Designing a nanobody against the FKBP-type domain of Legionella MIP

This site asks a binder to do several kinds of chemistry at once. An exposed strand offers backbone groups that need hydrogen-bond partners when water is displaced, while the helix beside it mixes oily side chains with charged and polar ones. The target is the FKBP-type PPIase domain of the outer membrane protein MIP from Legionella pneumophila. All structures and binding changes described here are computed predictions rather than observations.

Target sequence: SDTVTVEYTGRLIDGTVFDSTEKTGKPATFQVSQVIPGWTEALQLMPAGSTWEIYVPSGLAYGPRSVGGPIGPNETLIFKIHLISVKKSS

Starting nanobody: EVQLVESGGGLVQPGGSLRLSCAASGRTSSIYYMAWYRQAPGKGRELVAGIINNVLLLYADSVKGRFTISRDNAKNTLYLQMNSLRPEDTAVYYCVAATRSYDDGSPYGYYSNFYWGQGTLVTVSS

Structure prediction before any mutation:
């Protein structure tokens, strides 16, 4: 699948940050097929250089499971994603 | 085919509100994505807000907190509530819909077919 380089911050509805590239100070790289389904859907529509905020319902994220940390079961997740670049698969 | 008709544009003062509507007709059951895009003078088209599979909400960072997208599935109508409007929101706003066609040769097993409305002008000026 395509590979993306992004800067992002993930929050719960109450504003709690559960993940962010600001913690490392470096962009992150992911394969589009390997991220949670909500990201996979959004990234296919995002142009490089854009910054979107996406609201990912539990069915397109972790669902009824708690994955530890601040993310409980059935959580809607809010991501602010800045797409730096896309490397297309061959 | 899908047809999209926008309405609700107009002239509004900064700080004001407008509500855009987009009526979809044709093969609407195959639509997985509906969105509002806008194009300001001299700029390309950009996302304002979108809905994927009736559940995943997308917003451009520039409009988050001011604009709300919603869809009435019974009426096949997409809405954009625009509050706290600014001069930089001045643009032609387009309704967009996408359907999927299966394609085993694509990286995701499908490709998208995009349909665009004619656009509705929003002018934010004193």
């Amino acid at each position: 699948s395509d590979t993306v380089t992004v800067e992002y911050t993930g929050r719960l509805i109450d504003g709690t940050v559960f993940d962010s590239t600001e913690k490392t100070g470096k962009p992150a790289t992911f394969q589009v097929s390997q991220v949670i389904p909500g990201w996979t859907e959004a990234l296919q529509l995002m142009p490089a250089g854009s910054t979107w905020e996406i609201y990912v319902p539990s069915g397109l994220a972790y669902g009824p499971r708690s994955v530890g940390g601040p993310i409980g079961p059935n959580e809607t997740l809010i991501f602010k994603i800045h797409l730096i670049s896309v490397k297309k698969s061959s | 085919e899908v047809q999209l008709v926008e309405s609700g544009g107009g002239l509004v003062q900064p700080g004001g509100s407008l509500r855009l509507s987009c009526a979809a007709s044709g093969r609407t059951s195959s639509i997985y994505y509906m969105a509002w895009y806008r194009q300001a003078p001299g700029k390309g088209r950009e996302l304002v807000a979108g809905i994927i599979n009736n559940v995943l909400l997308l917003y451009a960072d520039s409009v988050k907190g001011r604009f709300t997208i919603s869809r009435d599935n019974a009426k096949n109508t997409l809405y954009l509530q625009m509050n706290s409007l600014r001069p930089e929101d001045t643009a032609v706003y387009y309704c967009v819909a996408a359907t999927r066609s299966y394609d085993d040769g694509s990286p995701y097993g499908y490709y998208s077919n995009f349909y665009w409305g004619q656009g509705t002008l929003v002018t934010v000026s004193s």

Numbering runs sequentially along each chain rather than following an antibody scheme, and residues belong to the nanobody unless marked as the target's. Each step makes substitutions in the parent sequence, meaning the best design so far, and is compared with it.

Q: What does Y33F/S101R/Y108G, spanning CDR1 and CDR3, do to the starting design?

A: The variant is predicted to bind more weakly and is dropped. Phe33 touches target Leu45 as Tyr33 did, and neither side chain at 101 has a stable partner. Gly108 gives up the tyrosine's contacts with target Ser1, Val32 and Gln44, although Tyr110 now leans on that glutamine. The missing ring is a plausible cause, but this step does not isolate it.

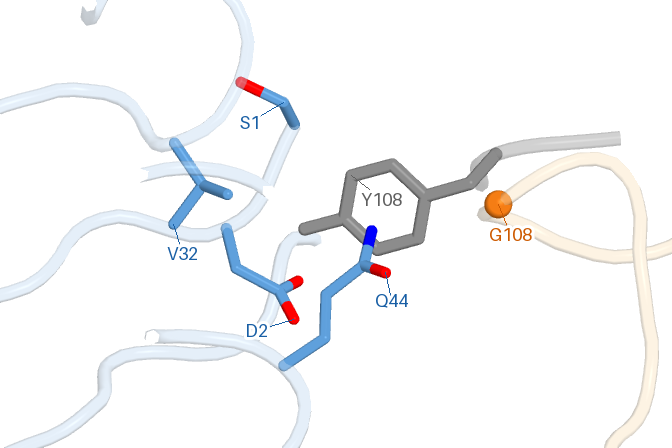
Y108G near target Ser1, Asp2, Val32 and Gln44, with the old side chain gray, the new residue orange and target residues blue. In every panel, a dashed line is a polar contact in that particular model; a bond that most other predictions lack is treated as absent in the text.

Q: How does L56W/L57M/Y108L, in CDR2 and CDR3, fare?

A: It is predicted to bind far more weakly and is discarded. In the parent sequence, Leu56 meets target Gly38 and Leu60, Leu57 pairs its backbone with target Tyr55, and Tyr108 reaches target Gln44 among others. The variant cannot be placed reliably, so its contacts are unknown; tryptophan may be too bulky at 56.

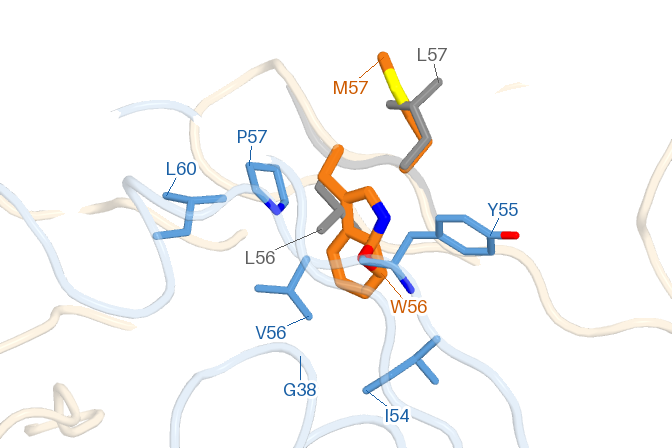
L56W and L57M near target Gly38, Tyr55 and Leu60, with the old binder laid onto the new pose.

Q: What follows from P107Y alone, in CDR3?

A: Tighter binding is predicted, and this becomes the parent sequence. Neither proline nor tyrosine holds a lasting contact with the target here, so the contacts do not explain the gain.

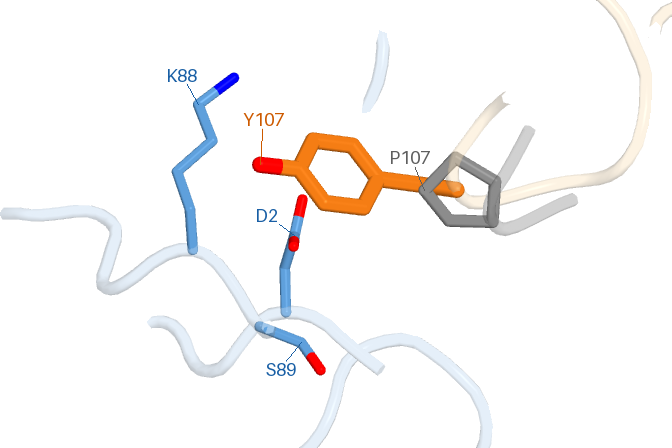
P107Y with target Asp2, Lys88 and Ser89.

Q: Does adding a negative charge to CDR3 with S101E matter?

A: Predicted binding is about the same, and the parent sequence stays. Neither serine nor glutamate engages the target. Elsewhere, Asp61 no longer sits near the like charge of target Glu53, with no evident benefit.

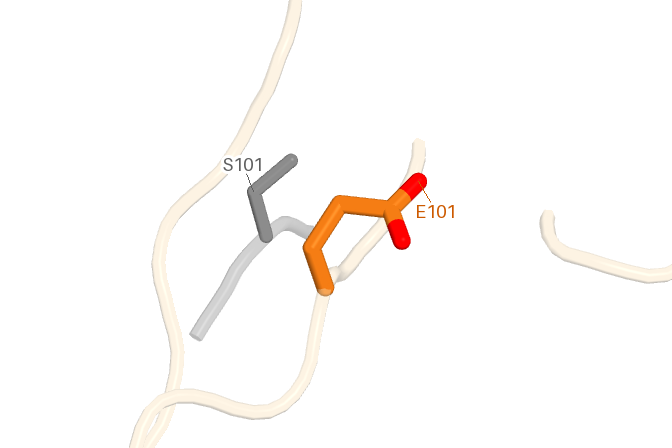
S101E, with no target residue close enough to draw.

Q: What about L58N/Y59Q/Y108L, which puts two amides in CDR2 and a leucine in CDR3?

A: This design is predicted to bind much more weakly and is set aside. Leu58 had rested against target Trp52 and Ile54, Tyr59 against target Tyr55 while pairing its backbone with target Glu53, and Tyr108 against target Gln44. No dependable arrangement emerges for the variant. Polar amides probably suit this oily strand surface poorly, though the blame cannot be divided.

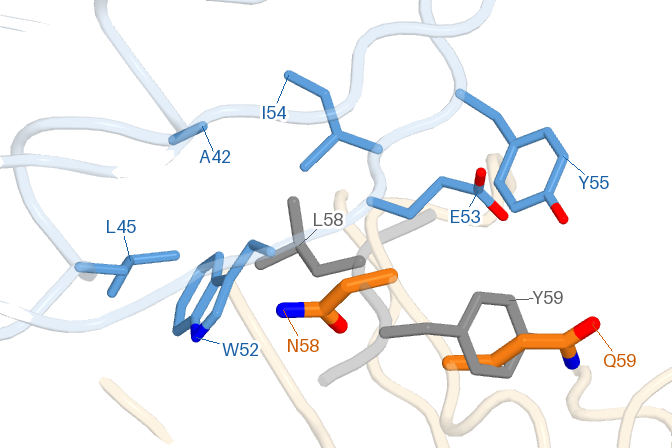
L58N and Y59Q beside target Trp52, Glu53, Ile54 and Tyr55.

Q: How does CDR3 respond to D103Y/Y107P/Y111F?

A: The prediction is weaker binding, so the parent sequence stands. Positions 103 and 107 stay free of the target, while Phe111 gains contacts with target Gln44 and Leu45, and Tyr32 hydrogen-bonds to target Glu41. Meanwhile Leu56 leaves target Leu60, and Asp61 loses its packing against target Lys80. New contacts in one place can come with losses in another.

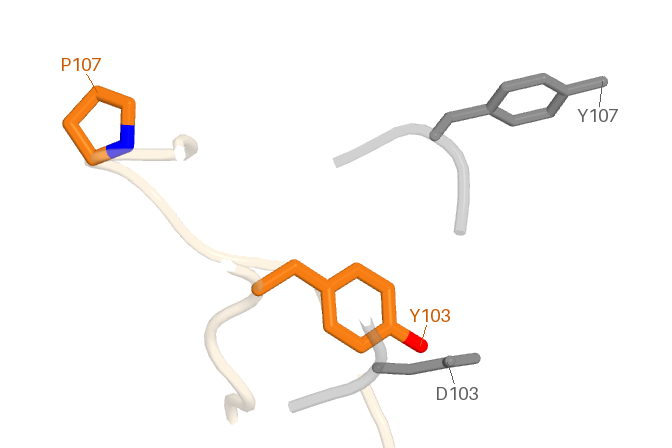
Y107P and D103Y, with the old binder laid onto the new pose and no target residue near enough to draw.

Q: What happens when I52T puts a hydroxyl into CDR2?

A: Modelled binding hardly changes, and the substitution is not kept. Ile52 lay against target Glu41 and Leu45; Thr52 instead hydrogen-bonds to that glutamate, as does Asn54. Asn54 also takes over target Leu60 from Leu56, and Val55 leaves target Pro57. The polar gains may roughly offset the lost packing.

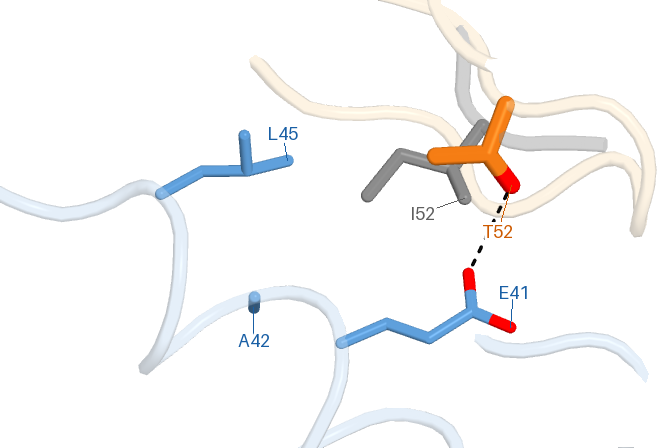
I52T beside target Glu41, Ala42 and Leu45.

Q: Where does Y33F/S101E/D104P, in CDR1 and CDR3, lead?

A: It is predicted to bind slightly more tightly, and all three substitutions carry forward. Phe33 preserves the contact with target Leu45, which appears not to need a hydroxyl. Positions 101 and 104 have no lasting partner before or after. Proline might steady the loop, but no single substitution can be credited.

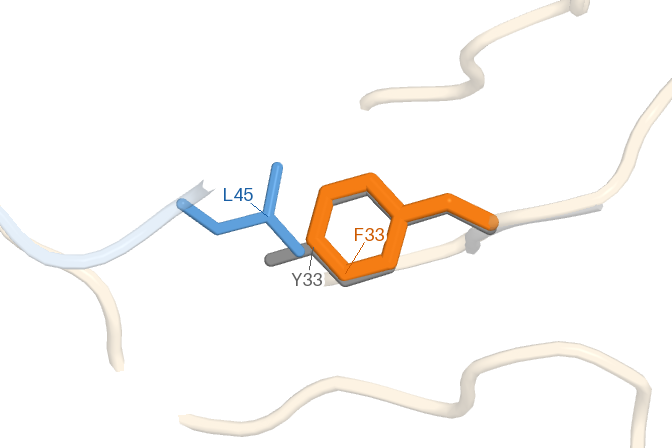
Y33F next to target Leu45.

Q: What does I52T do in this new parent sequence?

A: Here it is predicted to bind more weakly and is left out. Thr52 again trades packing against target Glu41 and Leu45 for a hydrogen bond to the glutamate, with the same shifts around Asn54, Val55 and Leu56. This time Arg100 also loses its salt bridge to target Glu41. The value of the trade seems to depend on the surrounding loops.

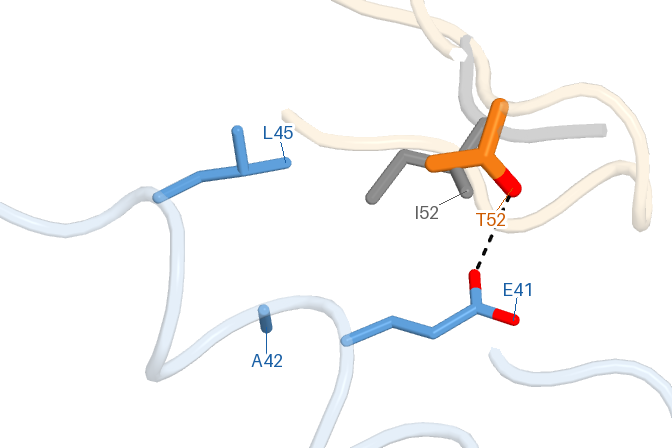
I52T with target Glu41, Ala42 and Leu45.

Q: What is the effect of D103Y/S112T/N113G, all in CDR3?

A: Weaker binding is expected, and the parent sequence is retained. None of these positions holds the target before or after, so the effect is presumably indirect. Among other shifts, the hydrogen bond to target Gln44 passes from Tyr110 to Tyr108, and Tyr32 gains one to target Glu41, but no clear cause emerges.

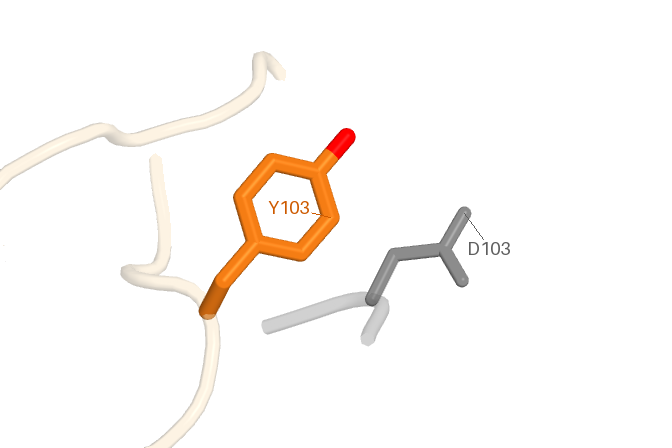
D103Y, with the old binder laid onto the new pose and no target residue within drawing range.

Q: How does an aromatic ring in CDR2, through L56F, work out?

A: The variant is predicted to bind far more weakly and is rejected. Phe56 keeps the leucine's contacts with target Gly38, Val56 and Leu60 and adds target Pro37 and Pro57, while Tyr110 loses its hydrogen bond to target Gln44. Touching more residues need not mean fitting better: a rigid ring may crowd this spot.

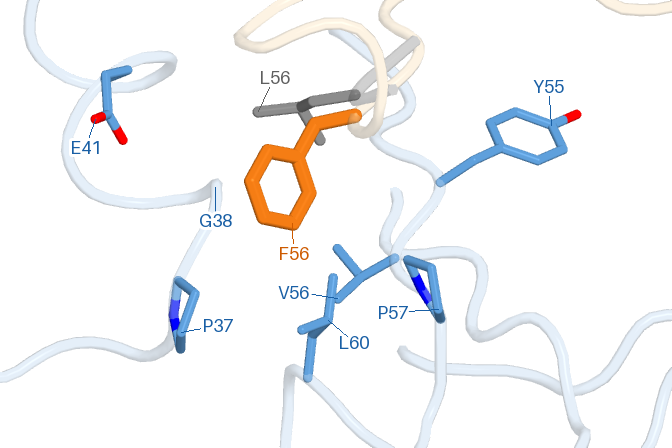
L56F among target Pro37, Gly38, Val56, Pro57 and Leu60.

Q: What comes of F33A in CDR1?

A: Predicted binding is much weaker, so Phe33 stays. Its ring covered target Leu45, whereas the alanine variant has no trustworthy bound structure. Since tyrosine and phenylalanine both make that contact, a methyl group is probably too short to replace them.

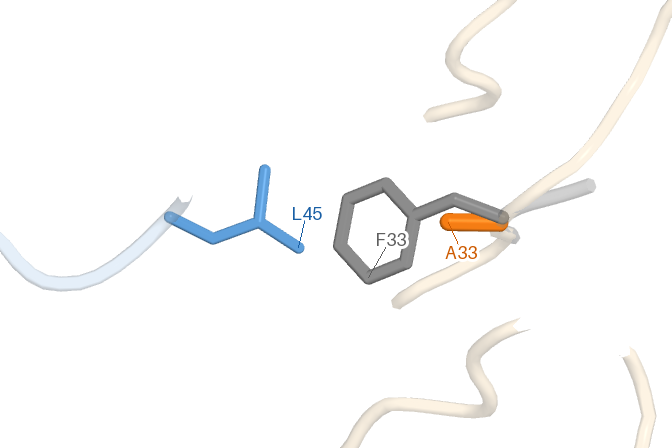
F33A next to target Leu45.

Q: And L56M, back in CDR2?

A: It is predicted to bind about as tightly as the parent sequence, which keeps Leu56. Methionine retains target Gly38, Val56 and Leu60 and adds target Pro57. A flexible, oily chain can presumably adapt to a space that suits a ring poorly.

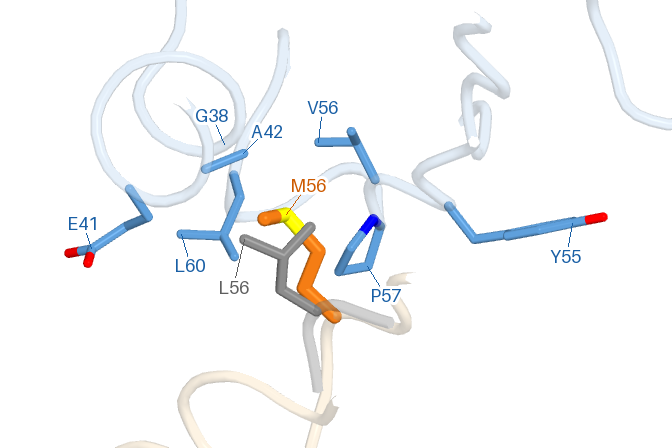
L56M among target Gly38, Val56, Pro57 and Leu60.

Q: What does the CDR3 combination T99E/D103Y/S112T bring?

A: Computed binding is essentially unchanged, and nothing carries forward. Positions 99 and 112 remain unengaged, and Tyr103 only grazes target Gln44. Hydrogen bonds form from the Gly109 backbone to target Gln44 and from Tyr111 to target Glu41, while Tyr110 loses its own and Tyr107 leaves target Ser1. These exchanges may cancel out.

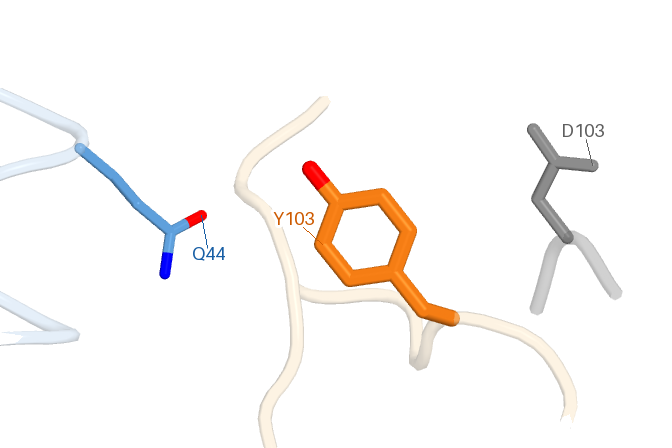
D103Y near target Gln44, with the old binder laid onto the new pose.

Q: How does CDR2 take L57W?

A: This variant is predicted to bind much more weakly, and Leu57 remains. Tryptophan keeps both the backbone hydrogen bond and the packing with target Tyr55. However, Val55 loses target Pro57 and Leu56 loses target Leu60, suggesting that the large ring unsettles its neighbours.

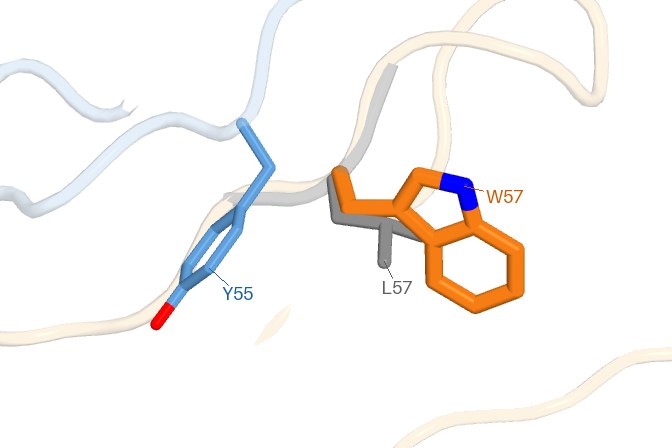
L57W beside target Tyr55.

Q: What does Y108S do on its own in CDR3?

A: The design is predicted to bind more weakly, so Tyr108 is kept. Tyrosine lay against target Gln44, whereas serine finds no stable partner, and Tyr107 also loses target Ser1. Both side chains carry a hydroxyl, which points to the ring and its reach as the useful features.

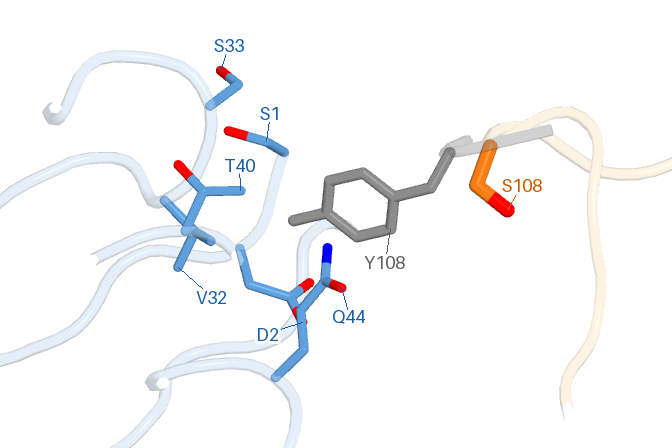
Y108S near target Ser1, Val32, Ser33, Thr40 and Gln44.

Q: What if Y107P restores the original CDR3 proline?

A: No real change in binding is predicted, and the parent sequence holds. Tyr107 by now touches target Ser1 and hydrogen-bonds to target Ser33, and proline does neither. Tyr108 may compensate, gaining target Ser1 and Val32 and a hydrogen bond to the backbone of target Asp2.

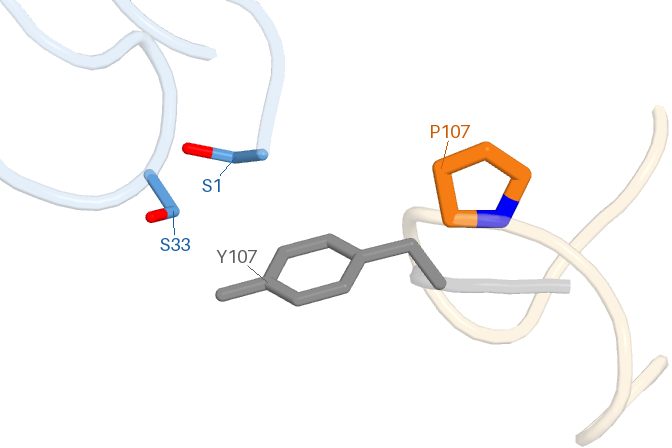
Y107P with target Ser1 and Ser33.

Q: How does I52T/G105D/Y107G, across CDR2 and CDR3, turn out?

A: It is predicted to bind more tightly and becomes the parent sequence. Thr52 only brushes target Glu41 and leaves target Leu45, position 105 stays unengaged, and Gly107 gives up target Ser1 and Ser33. Tyr32 now rests against target Glu41 and hydrogen-bonds to it, while the Arg100 salt bridge disappears. Asn54 replaces Leu56 at target Leu60, and Val55 leaves target Pro57. Because I52T alone never helped, the gain probably involves the CDR3 substitutions, perhaps through a reshaped loop.

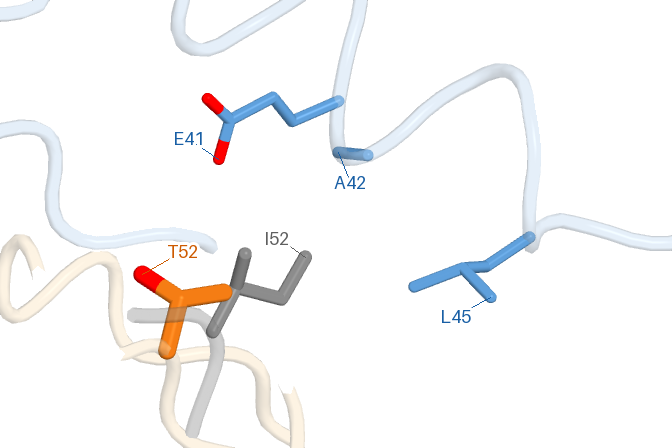
I52T near target Glu41, Ala42 and Leu45.

Q: Does Y32H in CDR1 make a difference?

A: Predicted binding stays about level, and Tyr32 is retained. Histidine keeps the hydrogen bond to target Glu41 without the tyrosine's packing, while Asn54 gains a bond to the same glutamate and Asp61 settles against target Lys80. Either polar ring seems able to serve here.

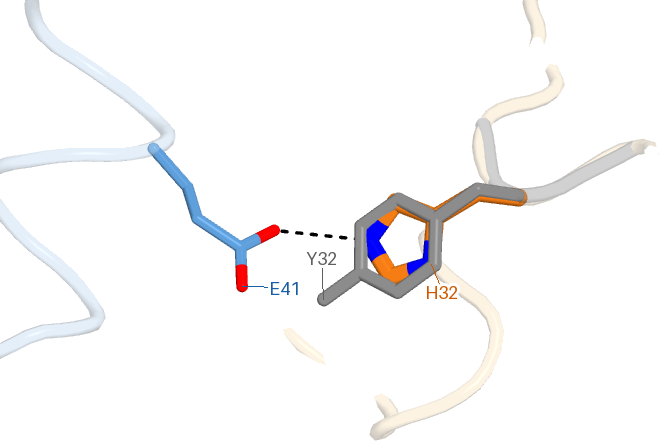
Y32H beside target Glu41.

The best design overall carries Y33F/I52T/S101E/D104P/G105D/P107G relative to the start. It is predicted to bind far more tightly than the starting nanobody, with a confidently modelled interface.

Final sequence: EVQLVESGGGLVQPGGSLRLSCAASGRTSSIYFMAWYRQAPGKGRELVAGITNNVLLLYADSVKGRFTISRDNAKNTLYLQMNSLRPEDTAVYYCVAATREYDPDSGYGYYSNFYWGQGTLVTVSS

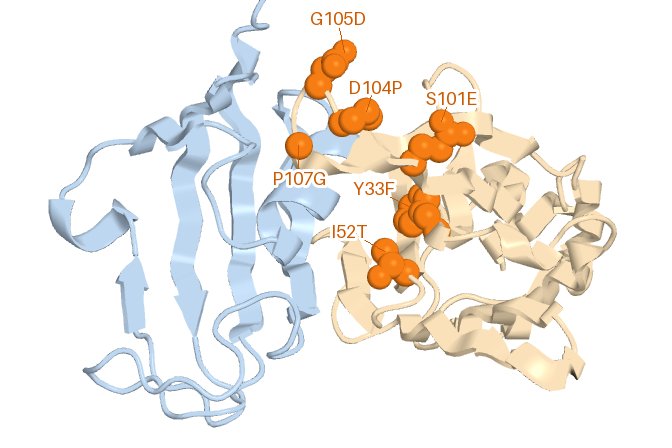
The whole final complex, with the target pale blue, the binder pale orange and side chains that differ from the start as orange spheres.

For this target, the predictions favor a binder that pairs with the exposed strand. The backbones of Leu57, Tyr59 and Asp61 hydrogen-bond to target Tyr55, Glu53 and Thr51, supported by salt bridges from Asp61 to target Lys80 and from Lys64 to target Glu53. Oily side chains cover the adjoining surface: Leu47 and Leu58 at target Trp52, and Phe114 and an aromatic residue at 33 over target Leu45. Position 56 suits leucine or methionine.

Along the helix, the favored design offers hydrogen bonds, from Tyr32 and Tyr111 to target Glu41 and from Arg100 and the Gly109 backbone to target Gln44, with a tyrosine kept at 108. The predictions argue against aromatic bulk at 56 or 57, small residues at 33 or 108 and, less certainly, amides at 58 and 59. Substitutions at 52 and 107 change in predicted value with the rest of the sequence, so they are best judged in combination.